The target was a DUF982 domain-containing protein from Frigidibacter.

Target sequence, possibly a single domain of the protein: MADWIKAVRLADDHGGRGILSVRGPVQAEVLMSSDRWPGVEGQKMSEARRLNLFAITGLVADEVARNAFVAAAREGGLRIIES

Starting nanobody, numbered sequentially along its chain: QVQLQESGGGLVQPGGSLRLSCAASGDVFSIFVIGWYRQSPGKQRELVATITSSGITAHVYSVKGRFTISRENAKNAWYLQMNSLKPEDTGVYYCHAVQFSKRRSWGQGTQVTVSS

Here is the predicted structure of the unmutated complex.
């Protein structure tokens, strides 16, 4: 199971938790399932969770899951740090 | 290390139902994702359905609406409910675990045969 070629770096604007670096679909799903993930589940988060699960099990490319995760993070109000 | 044991396979007529079980032992709290795969004669093993430890599921299009993956937390067991079975569902069904460490484990498989 490969990590993404380029990690997704997120800023948590809720106060001082620094930059989160997400390296692949396992870490992405763990984060989206955590209490630390902002907001309620919207359409982009639902799609990202589905595609990350398919990437973990080998059905889709890891980078497809990465793109979906980026969209989910933006939907949740997290700021993407330029990678 | 995680060990997986499948059960519940068998012979069933088209339109029938089966419930496959996957029992896990060993380092079971480290399991992040369980998947059901199947291998039809002459074909490669393919994903059928999958579920995370948080309960998020996904099913491939060929089984959507007919198969349901689920988990029973109290028994360290996962299930694949297969309804409206078709001859093309025939194959060996494997349980597969991905741990948080990214280590992967396979069960030995259980035969499902759909034939009139």

All structures and binding outcomes described here were predicted by computation, not measured.

In round 1, the binder edit Thr52→Asp likely disfavored complex formation relative to the baseline, meaning the best design so far, here the starting nanobody. Thr52, in CDR2, had rested against the target's Leu53, whereas the Asp variant could not be placed reliably on the target. A carboxylate is a poor partner for leucine, and the target's Glu29 lay nearby, so charge repulsion may have added to the cost.

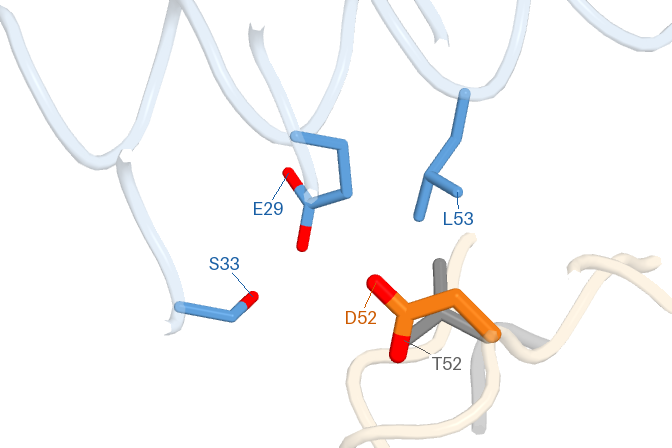
Binder Thr52→Asp beside target Glu29, Ser33 and Leu53, with the old side chain in gray, the new one in orange and target residues in blue. Throughout, dashed lines are the polar contacts of just the one model drawn; the text goes by what most predictions agree on, which may be fewer bonds.

In round 2, the Phe100→Asp edit was predicted to compromise affinity for the target. The ring of Phe100, in CDR3, had lain against Val30 on a target helix, and with Asp the modelled binding mode became uncertain. A short, charged side chain probably could not cover that nonpolar surface, and it would have been costly to strip of water.

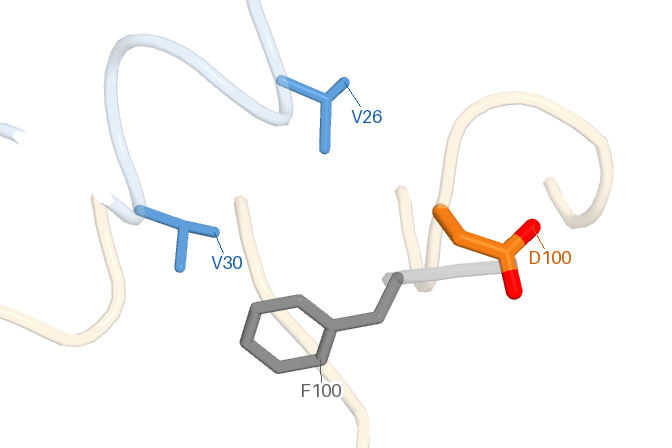
Binder Phe100→Asp near target Val26 and Val30.

Round 3 tried Thr57→Asn on the binder, and predicted binding stayed about level with the baseline. This CDR2 residue only grazed the target's Leu53, both before and after the edit. Exchanging one small polar side chain for another at the rim of the interface apparently mattered little, and Thr was kept.

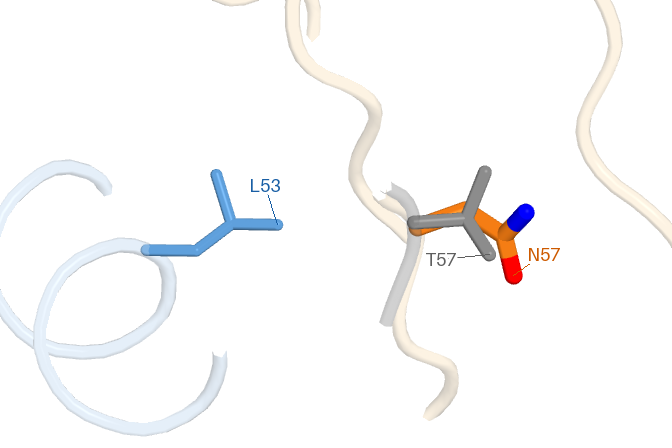
Binder Thr57→Asn near target Leu53.

In round 4, Thr52→Asn likely favored complex formation by a wide margin. Asn52 kept the contact that Thr had made with the target's Leu53 and added a hydrogen bond to the target's Glu29. Elsewhere, binder Ile56 came to rest on Leu53, while binder Phe32 lost touch with the target's Val30.

The comparison with round 1 was instructive. Asn and Asp are nearly the same shape, but the amide can donate a hydrogen bond to glutamate, whereas the carboxylate repels it. That difference plausibly explained their opposite outcomes. The Asn52 design became the baseline.

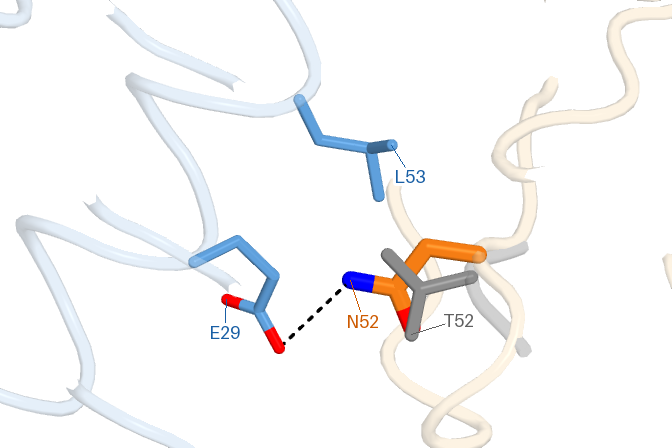
Binder Thr52→Asn with target Glu29 and Leu53.

Round 5 combined Val33→Asp, Ile56→Tyr and Arg104→Phe in the binder, which together were predicted to compromise affinity severely. In the baseline, Val33 in CDR1 had touched the target's Leu53 and Ile56. The binder's own Ile56, in CDR2, had leaned on the target's Arg49 and Leu53, and Arg104 in CDR3 had hydrogen-bonded to the backbone of target Ile56.

The variant had no dependable pose. It put a charge against nonpolar residues, added a bulky ring in CDR2 and removed a hydrogen-bond donor. Any of these could have hurt, and the round could not separate them.

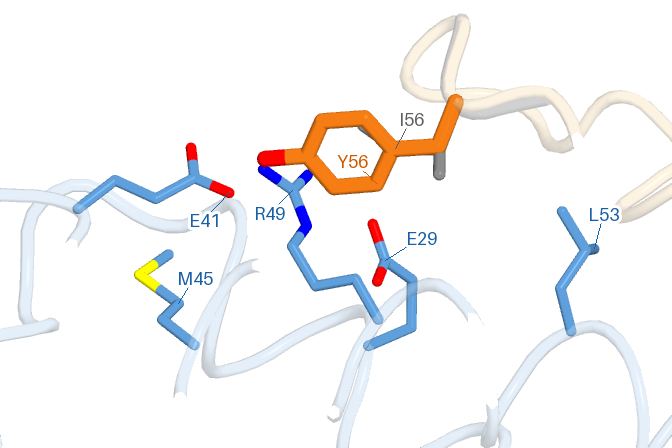
Binder Ile56→Tyr with target Glu29, Glu41, Met45, Arg49 and Leu53, the variant laid onto the earlier design's pose.

Round 6 made the single edit Ile56→Asn on the binder, and predicted binding fell far below the baseline. Ile had packed against the target's Arg49 and Leu53, while the Asn variant could not be positioned with confidence. The smaller, polar amide may have given up nonpolar contact that this particular design depended on.

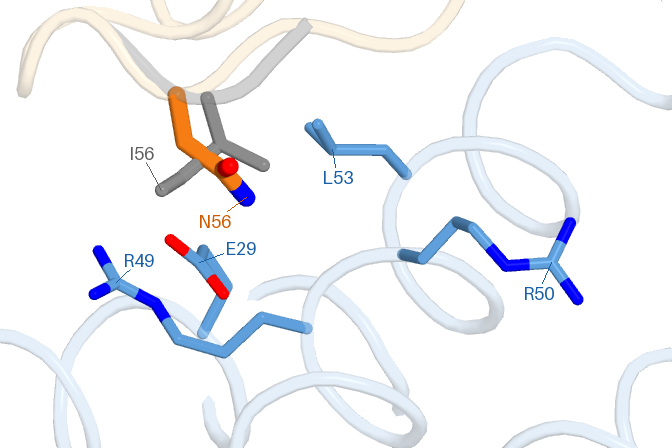
Binder Ile56→Asn among target Glu29, Arg49, Arg50 and Leu53.

In round 7, the binder edits Phe32→Leu, Ile56→Asn and Thr57→Asn together likely favored complex formation. In CDR1, Leu32 retained the contacts of Phe with the target's Val26 and Glu29 but no longer reached target Ile56. Asn56 held on to the target's Arg49 and let go of Leu53, and Asn57 merely brushed Leu53, as Thr had. Around them, binder Thr50 gained a contact with target Phe54, and Asn52 gained a hydrogen bond to target Ser33, while binder Ser54 lost its hydrogen bond to Glu29.

The same Ile56→Asn edit had been very unfavorable alone, so its effect depended on its company. Perhaps the smaller side chain at position 32 let the loops settle differently, but Phe32→Leu was never tested alone and could not be given the credit. All three edits were carried into the new baseline.

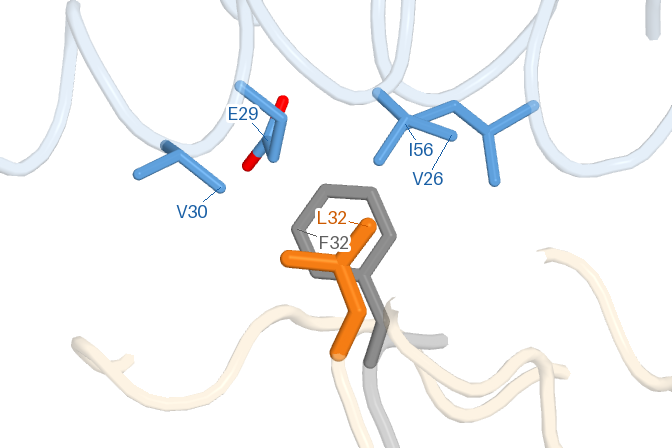
Binder Phe32→Leu with target Val26, Glu29, Val30 and Ile56.

In round 8, Leu32→Phe, Ala58→Tyr and Arg104→Ile were jointly predicted to cause a large loss of affinity. Leu32 had sat against the target's Val26 and Glu29, Ala58 in CDR2 against its Phe54, and Arg104 had bonded to the backbone of its Ile56. No trustworthy complex emerged for the variant. Tyr may have been too large for the space Ala occupied, and an Ile side chain cannot donate a hydrogen bond. Phe32 had been compatible with earlier baselines, but its share in this result remained unknown.

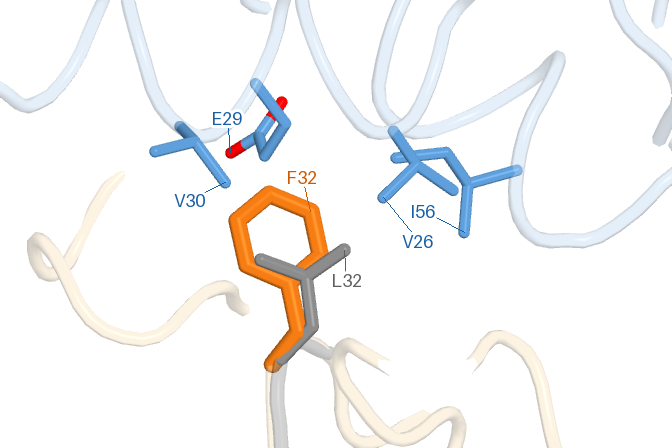
Binder Leu32→Phe with target Val26, Glu29, Val30 and Ile56, the variant laid onto the earlier design's pose.

Round 9 tried Gln99→Phe on the binder, and predicted binding rose above the baseline. Neither side chain at this CDR3 position made a consistent contact with the target, so direct interactions did not explain the gain. The change at the interface came at binder Leu32, which now reached target Ile56. Phe99 may have acted indirectly by shaping the neighboring loops, and it was carried into the new baseline.

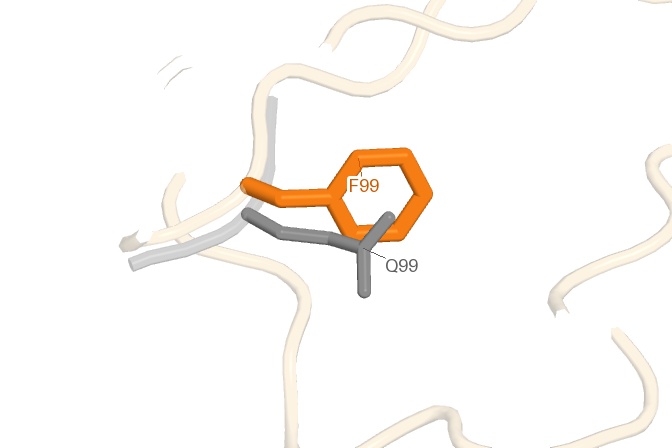
Binder Gln99→Phe, with no target residue close enough to be drawn.

In round 10, the binder edit Asn56→Pro likely disfavored complex formation strongly. Asn had packed against the target's Arg49, whereas Pro only skimmed Arg49 and Ser33. Binder Val33 picked up a contact with target Leu53, but Leu32 parted from target Ile56, the framework residue Leu47 parted from target Phe54, and Asn52 lost its hydrogen bond to Ser33. Proline restricts the backbone and lacks an amide hydrogen, so these scattered losses suggested that a reshaped CDR2 had shifted the binder's seating.

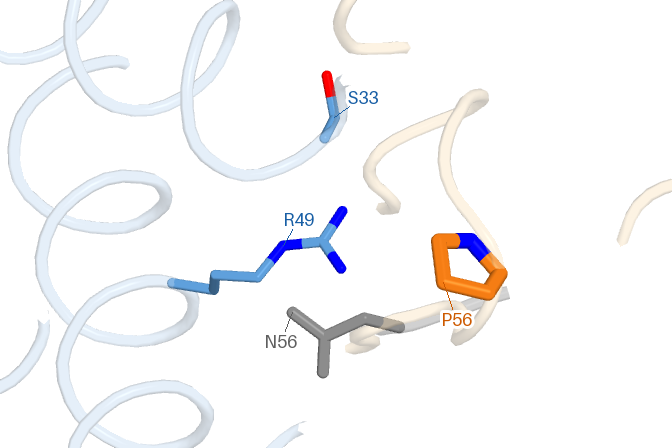
Binder Asn56→Pro with target Ser33 and Arg49, the old binder laid onto the new pose.

In round 11, the Val33→Met edit was predicted to compromise affinity heavily. Val33 had nestled against target Ile56, and Met left the binder without a convincing placement. Both side chains are nonpolar, which pointed to shape as the problem. A compact, branched valine probably fitted a space that could not take the longer methionine.

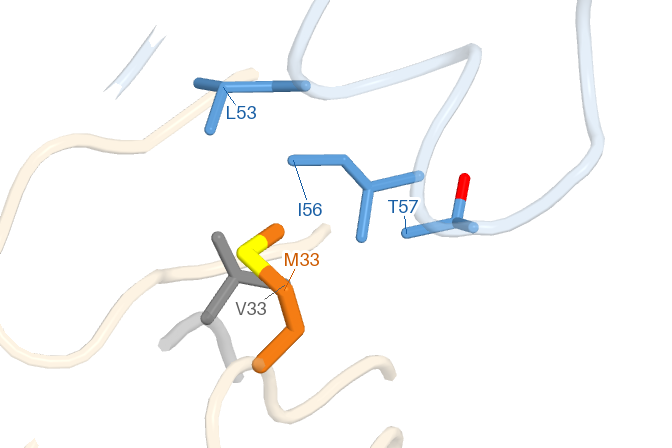
Binder Val33→Met with target Leu53, Ile56 and Thr57.

Round 12 tried Phe100→Tyr on the binder, and predicted binding was essentially unchanged. Tyr lay against the target's Val30 just as Phe had. The shared ring seemed to supply the useful contact, with the added hydroxyl tolerated but bringing no evident benefit. The baseline kept Phe.

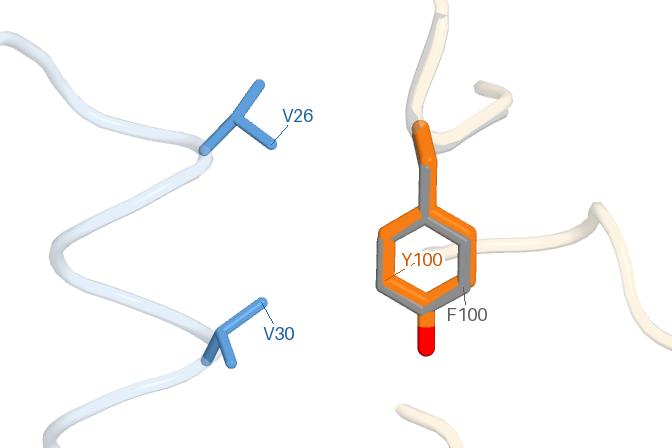
Binder Phe100→Tyr near target Val26 and Val30.

In round 13, Leu32→Trp, Asn52→Asp and Lys102→Trp together likely disfavored complex formation to a large degree. Leu32 had contacted the target's Val26, Glu29 and Ile56, and Asn52 had hydrogen-bonded to its Glu29 and Ser33. Lys102, in CDR3, had lain along the target's Met1 and Val26 and formed a salt bridge with its Asp3.

The variant's pose could not be established. Asp52 had already fared poorly in round 1, but one Trp here also removed the charge needed for the salt bridge, and the other may have crowded the site Leu had filled. The loss could not be assigned to any single edit.

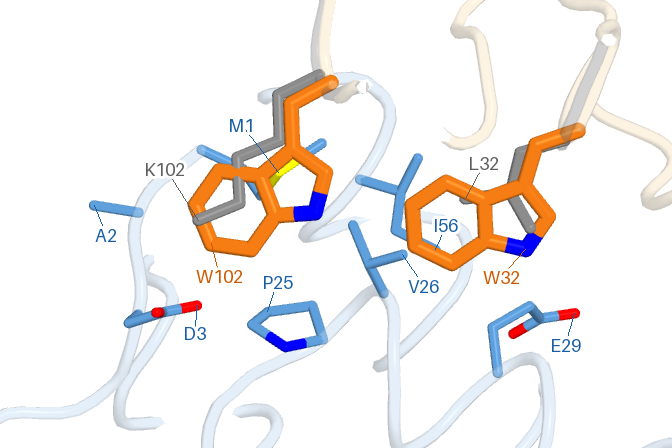
Binder Lys102→Trp and Leu32→Trp with target Met1, Asp3, Val26, Glu29 and Ile56, the variant laid onto the earlier design's pose.

In round 14, the Phe100→Trp edit was predicted to reduce affinity for the target. Trp still packed against the target's Val30, so the contacts alone did not account for the drop. Taken with the Asp and Tyr variants, the result suggested that this position suited a single aromatic ring better than either a small acid or the broader indole.

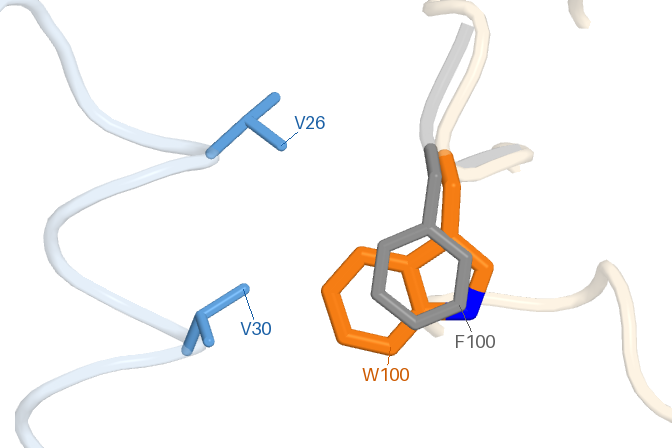
Binder Phe100→Trp near target Val26 and Val30.

Round 15 tried Leu32→Tyr on the binder, and predicted binding dropped sharply from the baseline. Tyr kept the contacts with the target's Val26 and Ile56 but lost the one with Glu29. Binder Asn56 now touched and hydrogen-bonded to Glu29, and Asn52 traded its bond to target Ser33 for contact with target Leu53. In CDR3, Phe100 came away from target Val30 and Lys102 from Val26. The longer, hydroxyl-tipped ring appeared to have displaced its neighbors, and a new hydrogen bond did not make up for that.

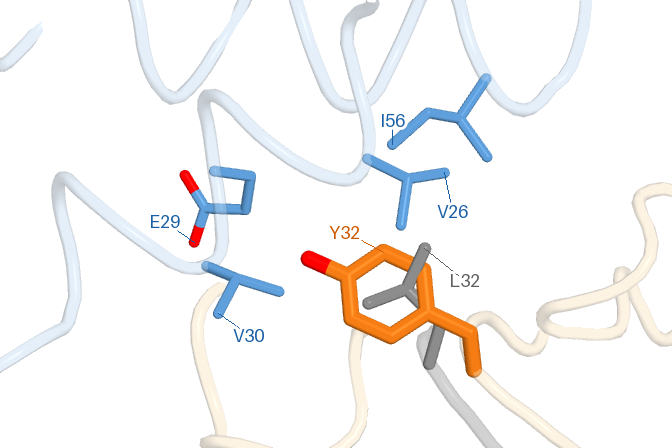
Binder Leu32→Tyr with target Val26, Glu29, Val30 and Ile56.

In round 16, Leu32→Lys likely disfavored complex formation, and markedly so. Leu had fitted among the target's Val26, Glu29 and Ile56, while Lys yielded no reliable binding mode. Although a lysine could in principle pair with Glu29, the other partners here were nonpolar, and burying a charge between them probably cost more than such a pairing could return.

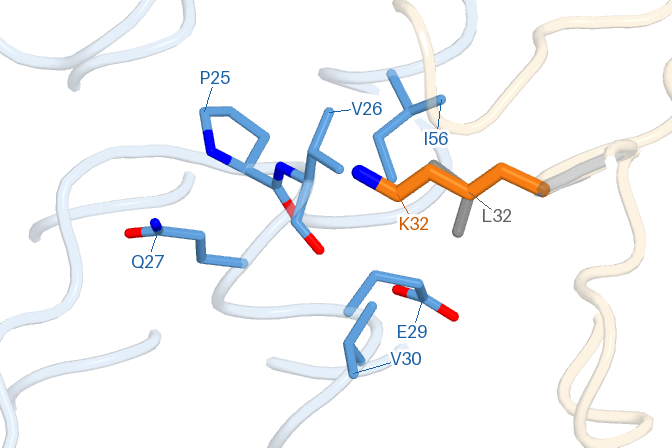
Binder Leu32→Lys with target Val26, Glu29, Val30 and Ile56, the variant laid onto the earlier design's pose.

In round 17, the Asn52→Leu edit was predicted to weaken affinity greatly. Asn52 had packed against the target's Glu29 and hydrogen-bonded to both Glu29 and Ser33, and with Leu the complex could no longer be modelled confidently. Leu is similar in size, but its side chain forms no hydrogen bonds. Alongside the results for Thr and Asp, this implied that the site favored an uncharged donor long enough to reach Glu29.

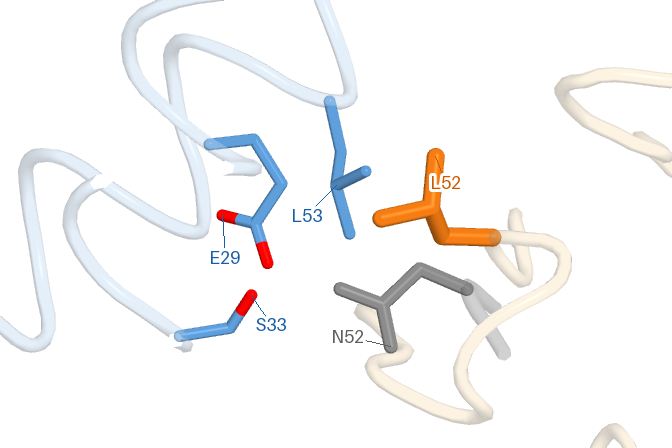
Binder Asn52→Leu with target Glu29, Ser33 and Leu53.

The best design overall was the baseline set in round 9, carrying Phe32→Leu, Thr52→Asn, Ile56→Asn, Thr57→Asn and Gln99→Phe. It was predicted to bind far better than the starting nanobody, and its interface was modelled with confidence.

Final sequence: QVQLQESGGGLVQPGGSLRLSCAASGDVFSILVIGWYRQSPGKQRELVATINSSGNNAHVYSVKGRFTISRENAKNAWYLQMNSLKPEDTGVYYCHAVFFSKRRSWGQGTQVTVSS

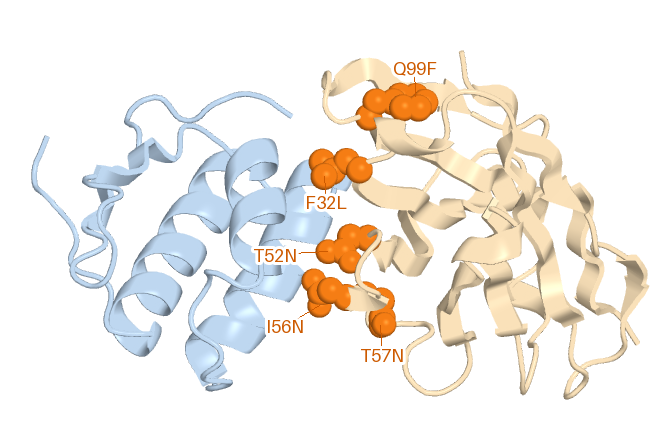
The whole final complex, with the target in pale blue, the binder in pale orange and the side chains that differ from the start as orange spheres.

Against this target, the predictions favored closely fitted nonpolar side chains on its helices, joined by well-placed polar ones. The clearest preference was for Asn at binder position 52, hydrogen-bonding to target Glu29 and Ser33. The best design paired it with a medium-sized aliphatic Leu32 against target Val26, Glu29 and Ile56, a compact Val33 against target Ile56, and a single aromatic ring at position 100, Phe or Tyr, against target Val30. Binder Asn56, on target Arg49, was favored only in the company of Leu32 and Asn57, and Phe99 helped without steady contact of its own.

Other contacts in the best design were never tested one at a time. Binder Leu47, Thr50 and Ala58 covered the target surface around Phe54, and Val98 touched target Ile56. Binder Tyr37 and Arg104 hydrogen-bonded to the backbone of target Thr57 and Ile56, respectively, and Lys102 supplied a positive charge for target Asp3. In the binder, the predictions argued against Asp or Leu at 52, Tyr or Lys at 32, Met at 33, Pro at 56, and Asp or Trp at 100.